# Tuning a nanobody against a phage-related protein

The target is a phage-related protein.

Target sequence: MYTVEFYETSAGESDVWDFLEELRLKSVTNKDARIQYNQMVFYIDLLSKNGTRMPDKITKNINEDIWELRPGNNRVFYFYYRDNTFVLLHHFRKKSMKTPSQEIERAKRERDDYKKRKDADKK

Starting nanobody, numbered sequentially along the chain, as is the target: EVQLVESGGGLVQPGGSLTLSCAASGFTFSGYFLAWYRQAPGKKRELVAYILPSGAELYMKSVKGRFTISRDNAKNSVYLQMNSLRAEDTAVYYCAADNSESGDGYWGQGTLVTVSS

Backbone model:
């Protein structure tokens, strides 16, 4: 079983965590938010159980070590760090079949920031 | 009848510890995604911790390393162990349970935690 972490900026902001919170709170009165929330948490649980060895409709390698989790029409970029840990970087809503290069570049910056700060915490 | 009932809240000094419990009736926690939320006066409700059916644990930044979520499916209960409590942890804590297959979701009524010297 894998550990799942959420990328946080130096200011403590986490895109994926905030999105989960927002969806769950909206789900009381909004069916679409409920469906999105359930898909998000279900796919995160699948990642924690199975790692990357799942069909492309669930998860896909996008670039070197950047992977994409595919809950419905939402996308979550993540990477494997170490010690059986996946780090969720940010989410975006799929608007076309092509993953925007801007989102990939953001994911790479988030990964690099995570590694930099985690490596700085080591003694 | 479906119920989530939180307990274990109270007044505690900074640096102290509390254990919150949430017991379910009318359904079983097996296969449910379980969470603790909290709401401070005048603030919006925020996600604190989450435990997946797989057992994976997820935490907000400010509580990671201080709080531990756990589940006991045999007792139909979810727990939040809160250590090193701070004034900023003062809030009403709510248990939430969700099933992604059925779409069912529930909230408890809340239990108050006050951290004050």
């Amino acid at each position: 079983m894998y550990t799942v972490e959420f990328y946080e900026t130096s200011a403590g902001e986490s895109d994926v965590w905030d999105f989960l919170e927002e969806l769950r709170l909206k789900s009381v009165t909004n069916k679409d938010a409920r469906i999105q929330y359930n898909q998000m948490v279900f796919y995160i649980d699948l990642l924690s159980k199975n790692g990357t060895r799942m069909p492309d409709k669930i998860t896909k390698n996008i670039n070197e070590d950047i992977w994409e989790l595919r809950p419905g029409n939402n996308r979550v970029f993540y990477f494997y760090y170490r010690d059986n840990t996946f780090v969720l970087l940010h989410h975006f809503r799929k608007k076309s079949m092509k993953t925007p290069s801007q989102e990939i570049e953001r994911a790479k910056r988030e990964r690099d920031d995570y590694k930099k700060r985690k490596d700085a915490d080591k003694k | 009848e479906v119920q989530l009932v939180e307990s274990g809240g109270g007044l505690v000094q900074p640096g102290g510890s509390l254990t919150l419990s949430c017991a379910a009736s009318g359904f079983t926690f097996s296969g449910y995604f379980l969470a603790w939320y909290r709401q401070a006066p005048g603030k919006k409700r925020e996600l604190v911790a989450y435990i997946l059916p797989s057992g994976a644990e997820l935490y907000m930044k400010s509580v990671k390393g201080r709080f531990t979520i756990s589940r006991d499916n045999a007792k139909n209960s979810v727990y939040l162990q809160m250590n090193s409590l701070r004034a900023e942890d003062t809030a009403v804590y709510y248990c939430a349970a969700d099933n992604s297959e059925s779409g069912d979701g529930y909230w408890g009524q809340g239990t108050l935690v006050t951290v004050s010297s």

Every structure and outcome here is a computed view of the interface, and none has been measured in a lab.

## 1. F33W/S54Y

The first variant combines F33W in the binder's CDR1 with S54Y in CDR2, and predicted binding is far weaker than for the starting design. The side chain of Ser54 hydrogen-bonds to the target's Asp45 and Ser48, whereas tyrosine retains only the backbone bond to Asp45. The bulkier Trp33 leaves target Phe42 and Asp45 for Tyr37 and Asn38. Either replacement could be responsible, and the starting design remains the running best.

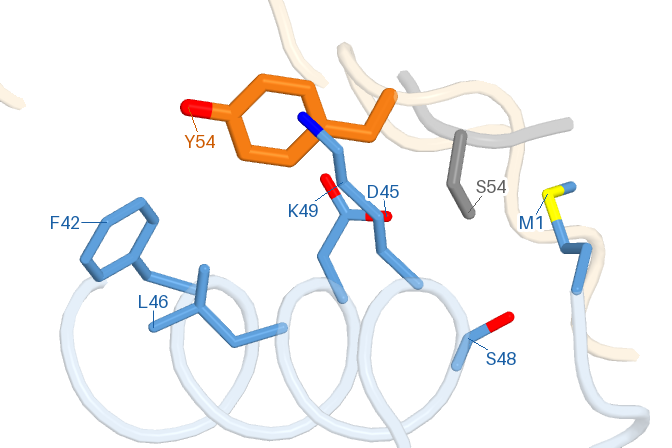
S54Y is shown with the old side chain in gray, the new one in orange, and target residues including Asp45, Ser48 and Lys49 in blue. In every panel, a dashed line is a polar contact in that particular model; the discussion ignores those that don't recur across predictions.

## 2. S100T

S100T, in CDR3, is predicted to be advantageous. Serine rests against the target's Asn38, and threonine keeps that contact while also reaching Phe42. Its extra methyl group probably gives the aromatic ring a small nonpolar surface to lean on. Elsewhere, binder Leu58 gains contact with target Trp17. This variant becomes the running best.

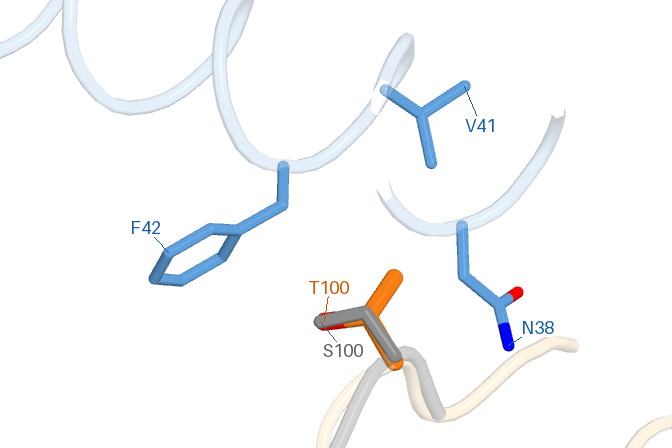
S100T appears beside target Asn38, Val41 and Phe42.

## 3. Y106G

With Y106G at the end of CDR3, the nanobody is expected to be a much weaker binder. This position hydrogen-bonds to the target's Arg24 through its backbone, and glycine preserves the bond. However, binder Thr100 loses its contact with target Phe42. Trading a large ring for flexible glycine may loosen the whole loop.

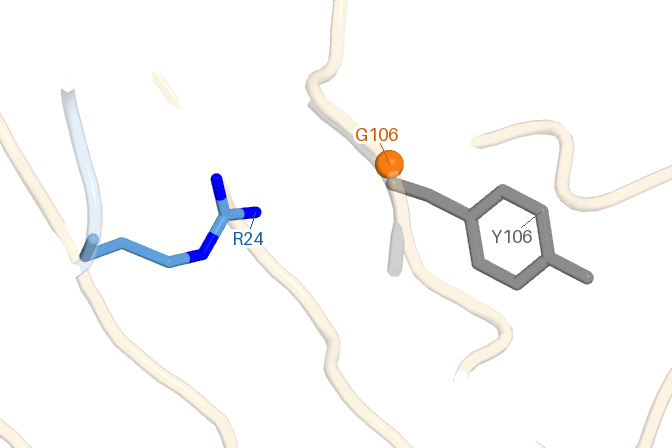
Y106G is drawn with target Arg24.

## 4. T100P

Predicted binding is weaker with T100P. Proline still touches the target's Asn38 and Phe42, but binder Leu47 loses a backbone hydrogen bond to target Trp17, and binder Tyr50 parts from target Val41. Proline restricts the backbone, so it may alter how CDR3 seats the rest of the nanobody. Thr100 stays.

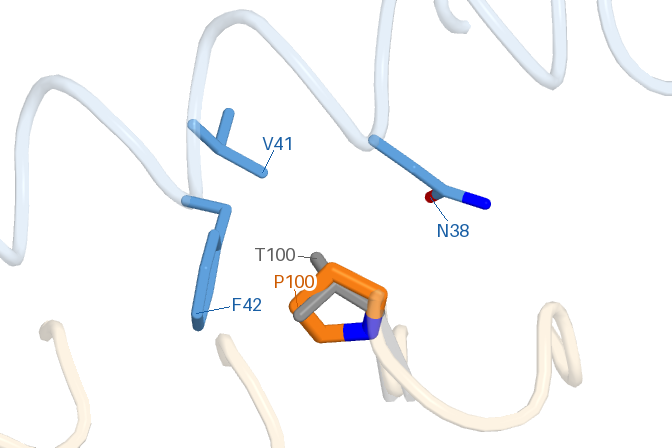
T100P is shown next to target Asn38, Val41 and Phe42.

## 5. Y59F/Y106N

Pairing Y59F in CDR2 with Y106N in CDR3 is predicted to destabilize the complex severely. The contacts do not explain this: residue 59 still grazes the target's Trp17, and residue 106 keeps its backbone bond to target Arg24. The result is consistent with Y106G in suggesting that the Tyr106 ring matters, although Y59F could contribute.

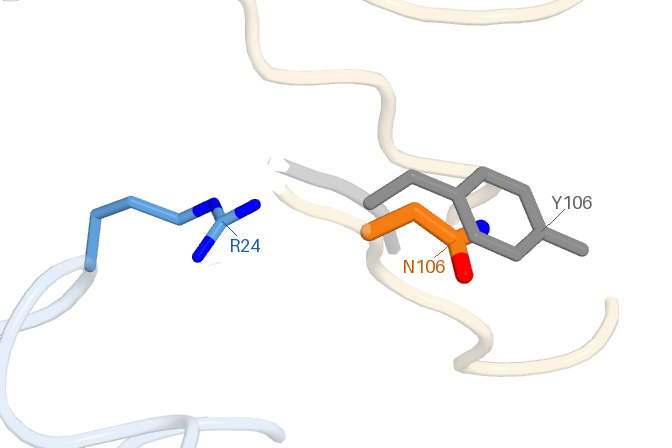
Y106N appears alongside target Arg24.

## 6. S54D

S54D is predicted to be highly damaging. The variant cannot be placed reliably on the target, so its contacts are unknown. In the running best, the Ser54 hydroxyl bonds to target Asp45 and Ser48. A charged aspartate side chain cannot donate a hydrogen bond, and it would probably repel Asp45.

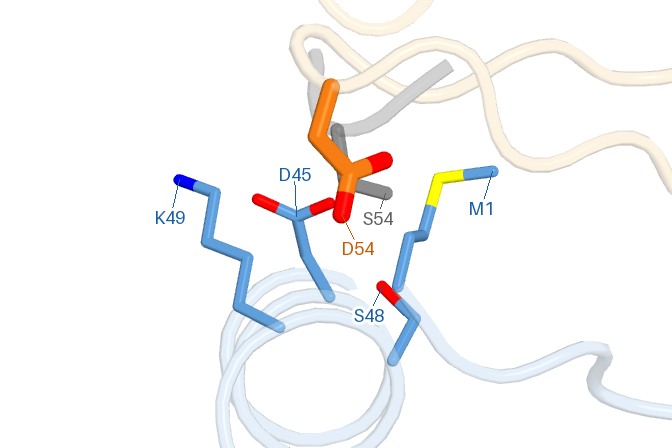
S54D is overlaid on the earlier design's pose, near target Asp45, Ser48 and Lys49.

## 7. A56F/G105E

A56F in CDR2 and G105E in CDR3 together make predicted binding far weaker, and no dependable binding arrangement emerges. Both original residues are small and only skim the target, Ala56 near Met1 and Ser48, and Gly105 near Arg24 and Arg34. Larger side chains may crowd either site, but this variant cannot separate their effects.

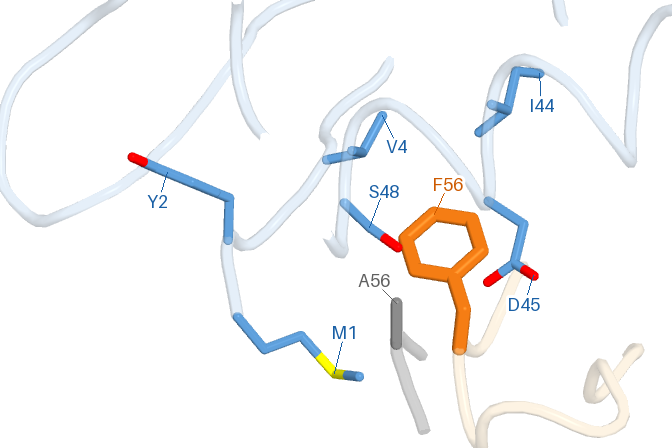
A56F is drawn among target residues including Met1, Val4, Ile44 and Ser48.

## 8. P53N/T100R

The P53N/T100R variant is expected to be a weaker binder. In CDR2, Pro53 lies against the target's Asp45, which asparagine hardly reaches. In CDR3, Arg100 holds on to target Phe42 but gives up Asn38. A long, charged side chain may suit this spot less well than threonine, though either replacement could account for the decline.

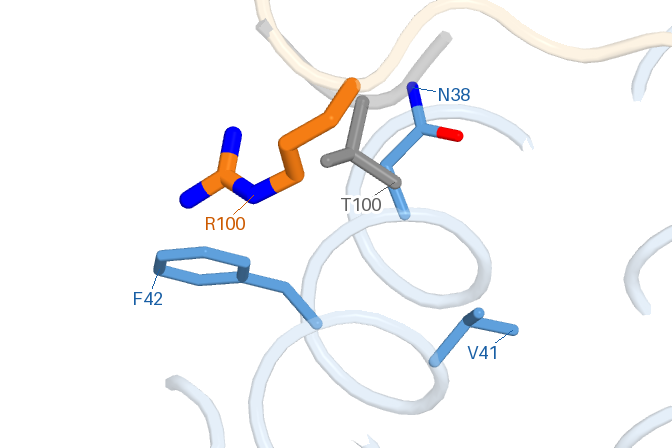
T100R is shown with target Asn38, Val41 and Phe42.

## 9. F33S/S54D

F33S/S54D is predicted to destabilize the complex greatly, leaving its geometry too uncertain to interpret. Serine removes the ring that binder Phe33 lays against the target's Val41, Phe42 and Asp45. Because S54D is already very damaging alone, this variant says little about the value of that ring.

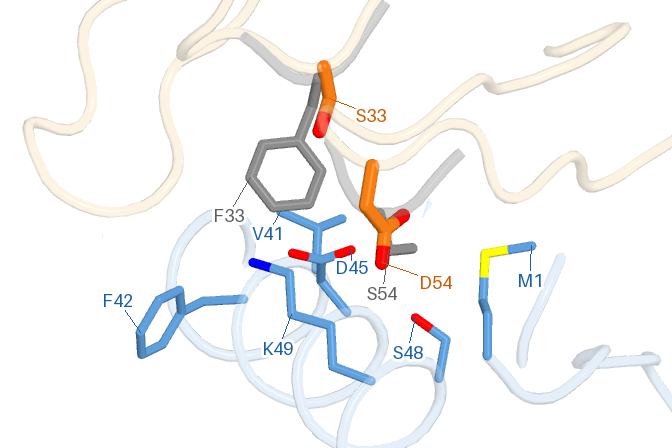
F33S and S54D are superimposed on the earlier design's pose, with target residues including Val41, Phe42, Asp45 and Ser48.

## 10. T100L

Predicted binding becomes much weaker with T100L. Leucine contacts the target's Val41 and Phe42 but leaves Asn38. Along the same target helix, binder Phe33, Tyr50 and Leu52 lose their respective contacts with Asp45, Val41 and Ile44. The larger side chain seems to find hydrophobic partners at the expense of its neighbors' fit.

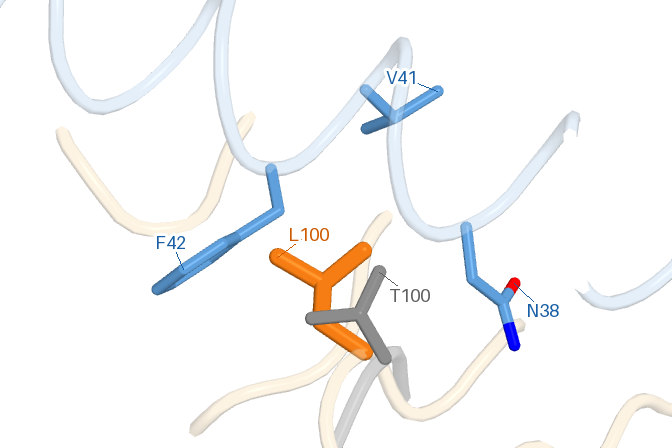
T100L appears next to target Asn38, Val41 and Phe42.

## 11. P53V/E101Q

P53V in CDR2, combined with E101Q in CDR3, is predicted to stabilize the complex. The local changes are modest: Val53 has less contact with target Asp45 than proline does, and Gln101 brushes target Phe42, whereas glutamate has no lasting partner. Farther away, binder Lys61 gains a salt bridge to target Glu8, and an unfavorable approach between binder Glu46 and target Glu21 disappears.

Removing a negative charge or freeing the CDR2 backbone might help, but neither replacement is tested alone. Both join S100T in the running best.

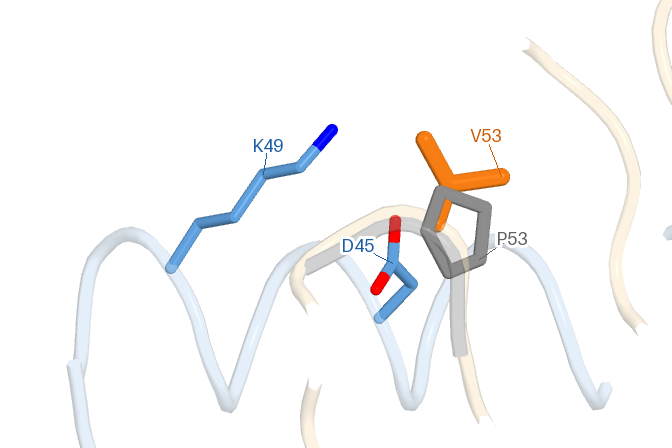
P53V is drawn beside target Asp45 and Lys49.

## 12. L34F

L34F, in CDR1, gives stronger predicted binding. Neither leucine nor phenylalanine makes a persistent target contact here, so the effect is probably indirect, perhaps through packing inside the nanobody. Binder Phe33 trades target Asp45 for target Tyr37, and binder Tyr50 gains target Trp17. Meanwhile, binder Leu52 leaves target Ile44, and binder Asp98 loses its hydrogen bond to target Tyr37. These mixed changes offer no clear explanation for the gain. Phe34 is carried forward.

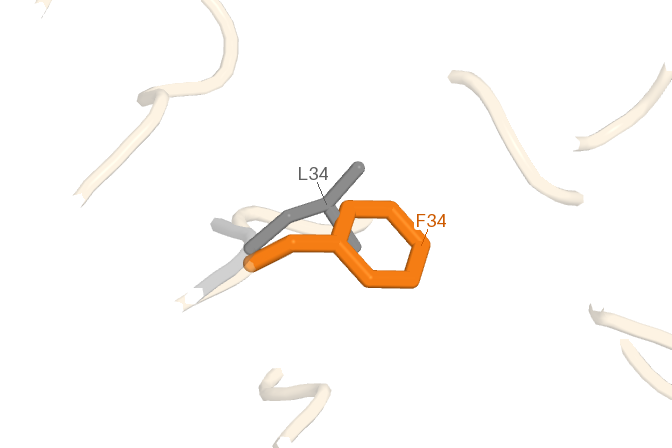
L34F is shown with no target residue close enough to be drawn.

## 13. G105E

On its own, G105E is predicted to be very damaging. Where glycine makes only glancing contact, glutamate presses against the target's Arg24 and Arg34, forming a salt bridge to Arg24 and a hydrogen bond to Ser27. But Arg34 loses its salt bridge with binder Asp98 and its hydrogen bond to the backbone of binder Asp104. The new side chain appears to disrupt a network worth more than the bonds it adds.

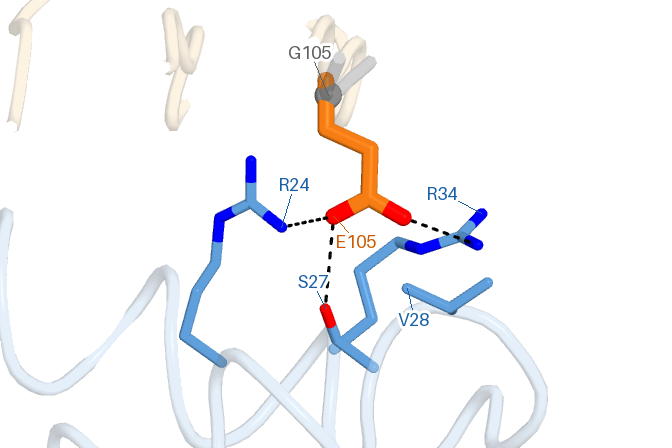
G105E appears among target Arg24, Ser27, Val28 and Arg34.

## 14. Y59G

Y59G is predicted to be tolerated, with binding about unchanged. Tyr59 only grazes the target's Trp17, which may be why its ring is dispensable. Binder Met60 picks up target Glu8 and Ser14, while binder Leu47 loses its backbone bond to Trp17. With no clear gain, the running best keeps tyrosine.

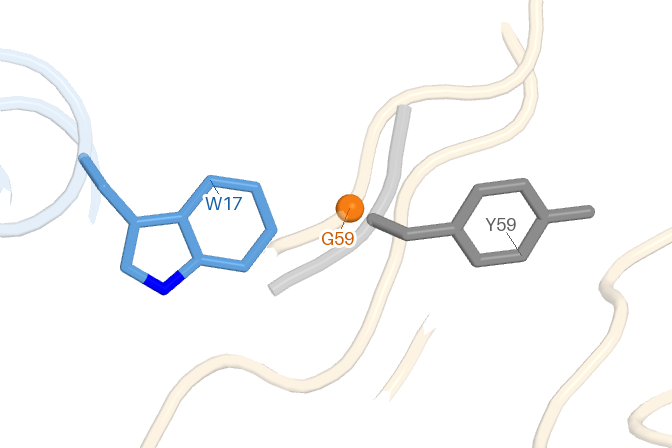
Y59G is drawn near target Trp17.

## 15. G105N

The G105N variant is expected to be a far weaker binder. Like glutamate, asparagine lies against the target's Arg24 and Arg34 and hydrogen-bonds to Ser27. Arg34 again loses its salt bridge with binder Asp98, this time along with its bond to the backbone of binder Gly103. Since a neutral residue does similar harm, the likely problem is added bulk or the loss of glycine's backbone freedom.

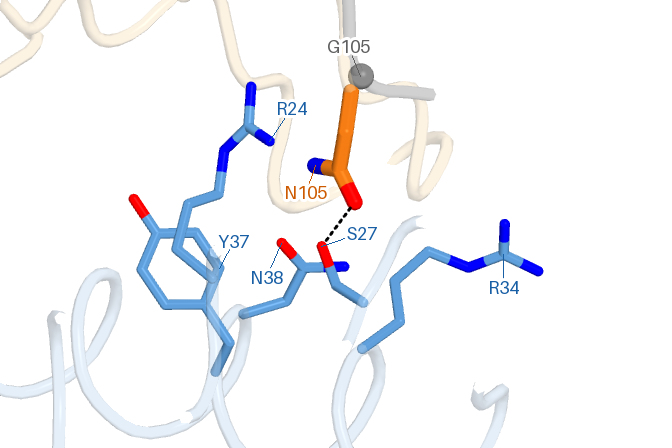
G105N is shown with target residues including Arg24, Ser27 and Arg34.

## 16. G103E

G103E, in CDR3, leaves predicted binding essentially the same. Glutamate forms a salt bridge with the target's Lys31, binder Ser102 gains a backbone bond to target Asn38, and binder Thr100 reaches target Val41. In exchange, binder residues 103 and 104 give up their backbone bonds to target Arg34. The gains and losses seem to cancel, and Gly103 is retained.

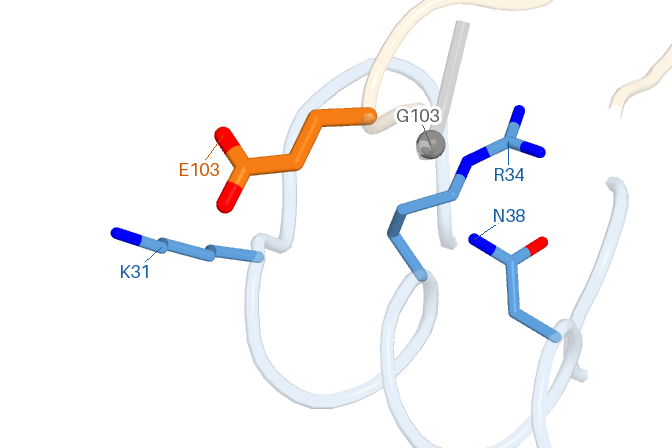
G103E appears with target Lys31, Arg34 and Asn38.

## 17. S54Q

S54Q is predicted to destabilize the complex sharply. Glutamine still touches the target's Lys49, but the hydrogen bonds to Asp45 and Ser48 are gone. Although its amide can donate and accept hydrogen bonds, it probably sits too far from the backbone to stand in for serine's hydroxyl.

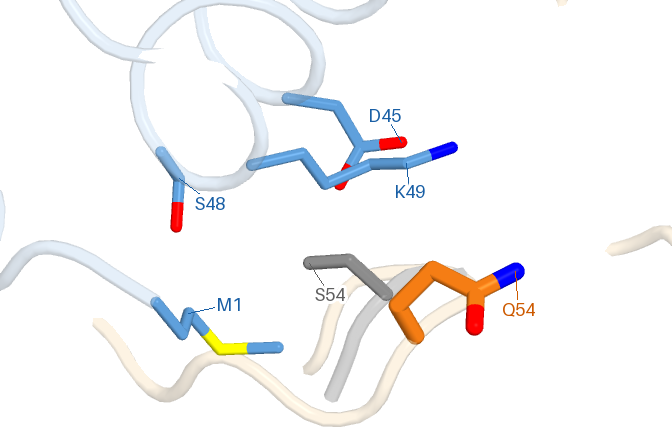
S54Q is drawn beside target Met1, Asp45, Ser48 and Lys49.

## 18. D98R

Reversing a CDR3 charge with D98R makes predicted binding weaker. Asp98 forms salt bridges with the target's Arg24 and Arg34. Arginine forfeits these, though it stays against target Tyr37 and finds a hydrogen bond to Ser27. The framework contacts also shift: the binder's own Tyr37 gains hydrogen bonds to target Glu21 and Arg24, while binder Leu47 loses its backbone bonds to target Trp17 and Glu21. The new bonds apparently cannot make up for the lost ones, so Asp98 stays.

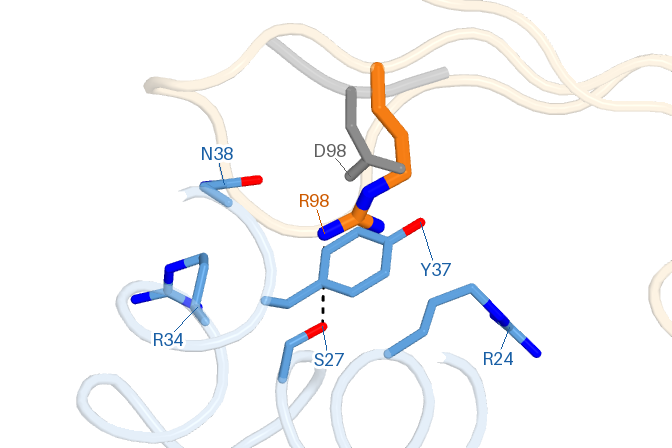
D98R is shown among target residues including Arg24, Ser27, Arg34 and Tyr37.

## 19. S54A

S54A is predicted to be severely damaging. Alanine keeps the backbone bond to the target's Asp45 but loses the side-chain bonds to Asp45 and Ser48, as well as the contact with Lys49. Since alanine adds neither bulk nor charge, this is the clearest sign that the serine hydroxyl itself matters.

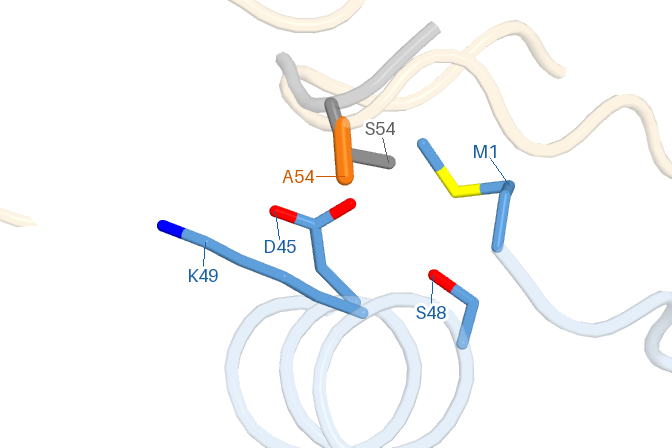
S54A appears next to target Met1, Asp45, Ser48 and Lys49.

## The final design and what the target favors

The best design overall is L34F/P53V/S100T/E101Q. Its interface is modelled with confidence, and it is expected to be a much stronger binder than the starting nanobody.

Final sequence: EVQLVESGGGLVQPGGSLTLSCAASGFTFSGYFFAWYRQAPGKKRELVAYILVSGAELYMKSVKGRFTISRDNAKNSVYLQMNSLRAEDTAVYYCAADNTQSGDGYWGQGTLVTVSS

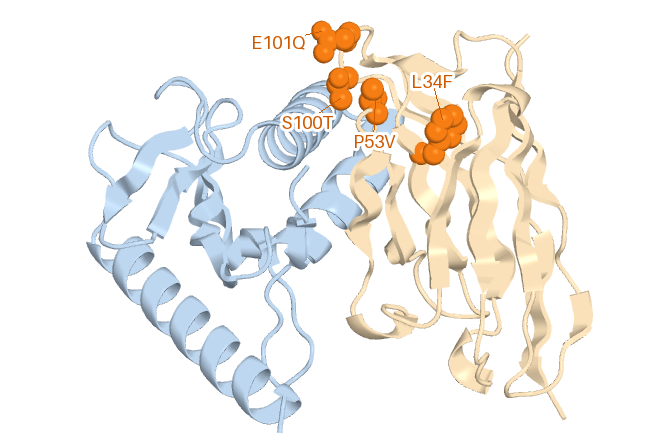
The final complex is shown with the target in pale blue, the binder in pale orange, and the side chains that differ from the start as orange spheres.

Along the target helix running from Tyr37 to Lys49, the predictions favor a close fit. Binder position 54 calls for serine, whose short hydroxyl side chain bonds to target Asp45 and Ser48. Alanine, aspartate and glutamine each fare far worse. At position 100, compact threonine works best against target Asn38 and Phe42, while proline and especially leucine are disfavored. Binder Phe33, Tyr50 and Leu52 supply aromatic and aliphatic packing on this helix, though none is varied alone.

Around the target's Arg24 and Arg34, the predictions favor an acidic Asp98 and a CDR3 backbone that can hydrogen-bond through residues 103, 104 and 106. Glycine at 105 and tyrosine at 106 appear to support that arrangement. The framework extends the interface, with binder Leu47 and Met60 on target Trp17 and binder Trp107 on target Arg24 and Leu25.

Away from the main contacts, the predictions prefer binder Phe34 and the Val53/Gln101 pair, and they tolerate glycine at 59 or glutamate at 103. They argue against replacing Ser54, stripping the ring from Tyr106, putting a positive charge at 98, or adding a side chain at 105, even one that makes attractive contacts of its own.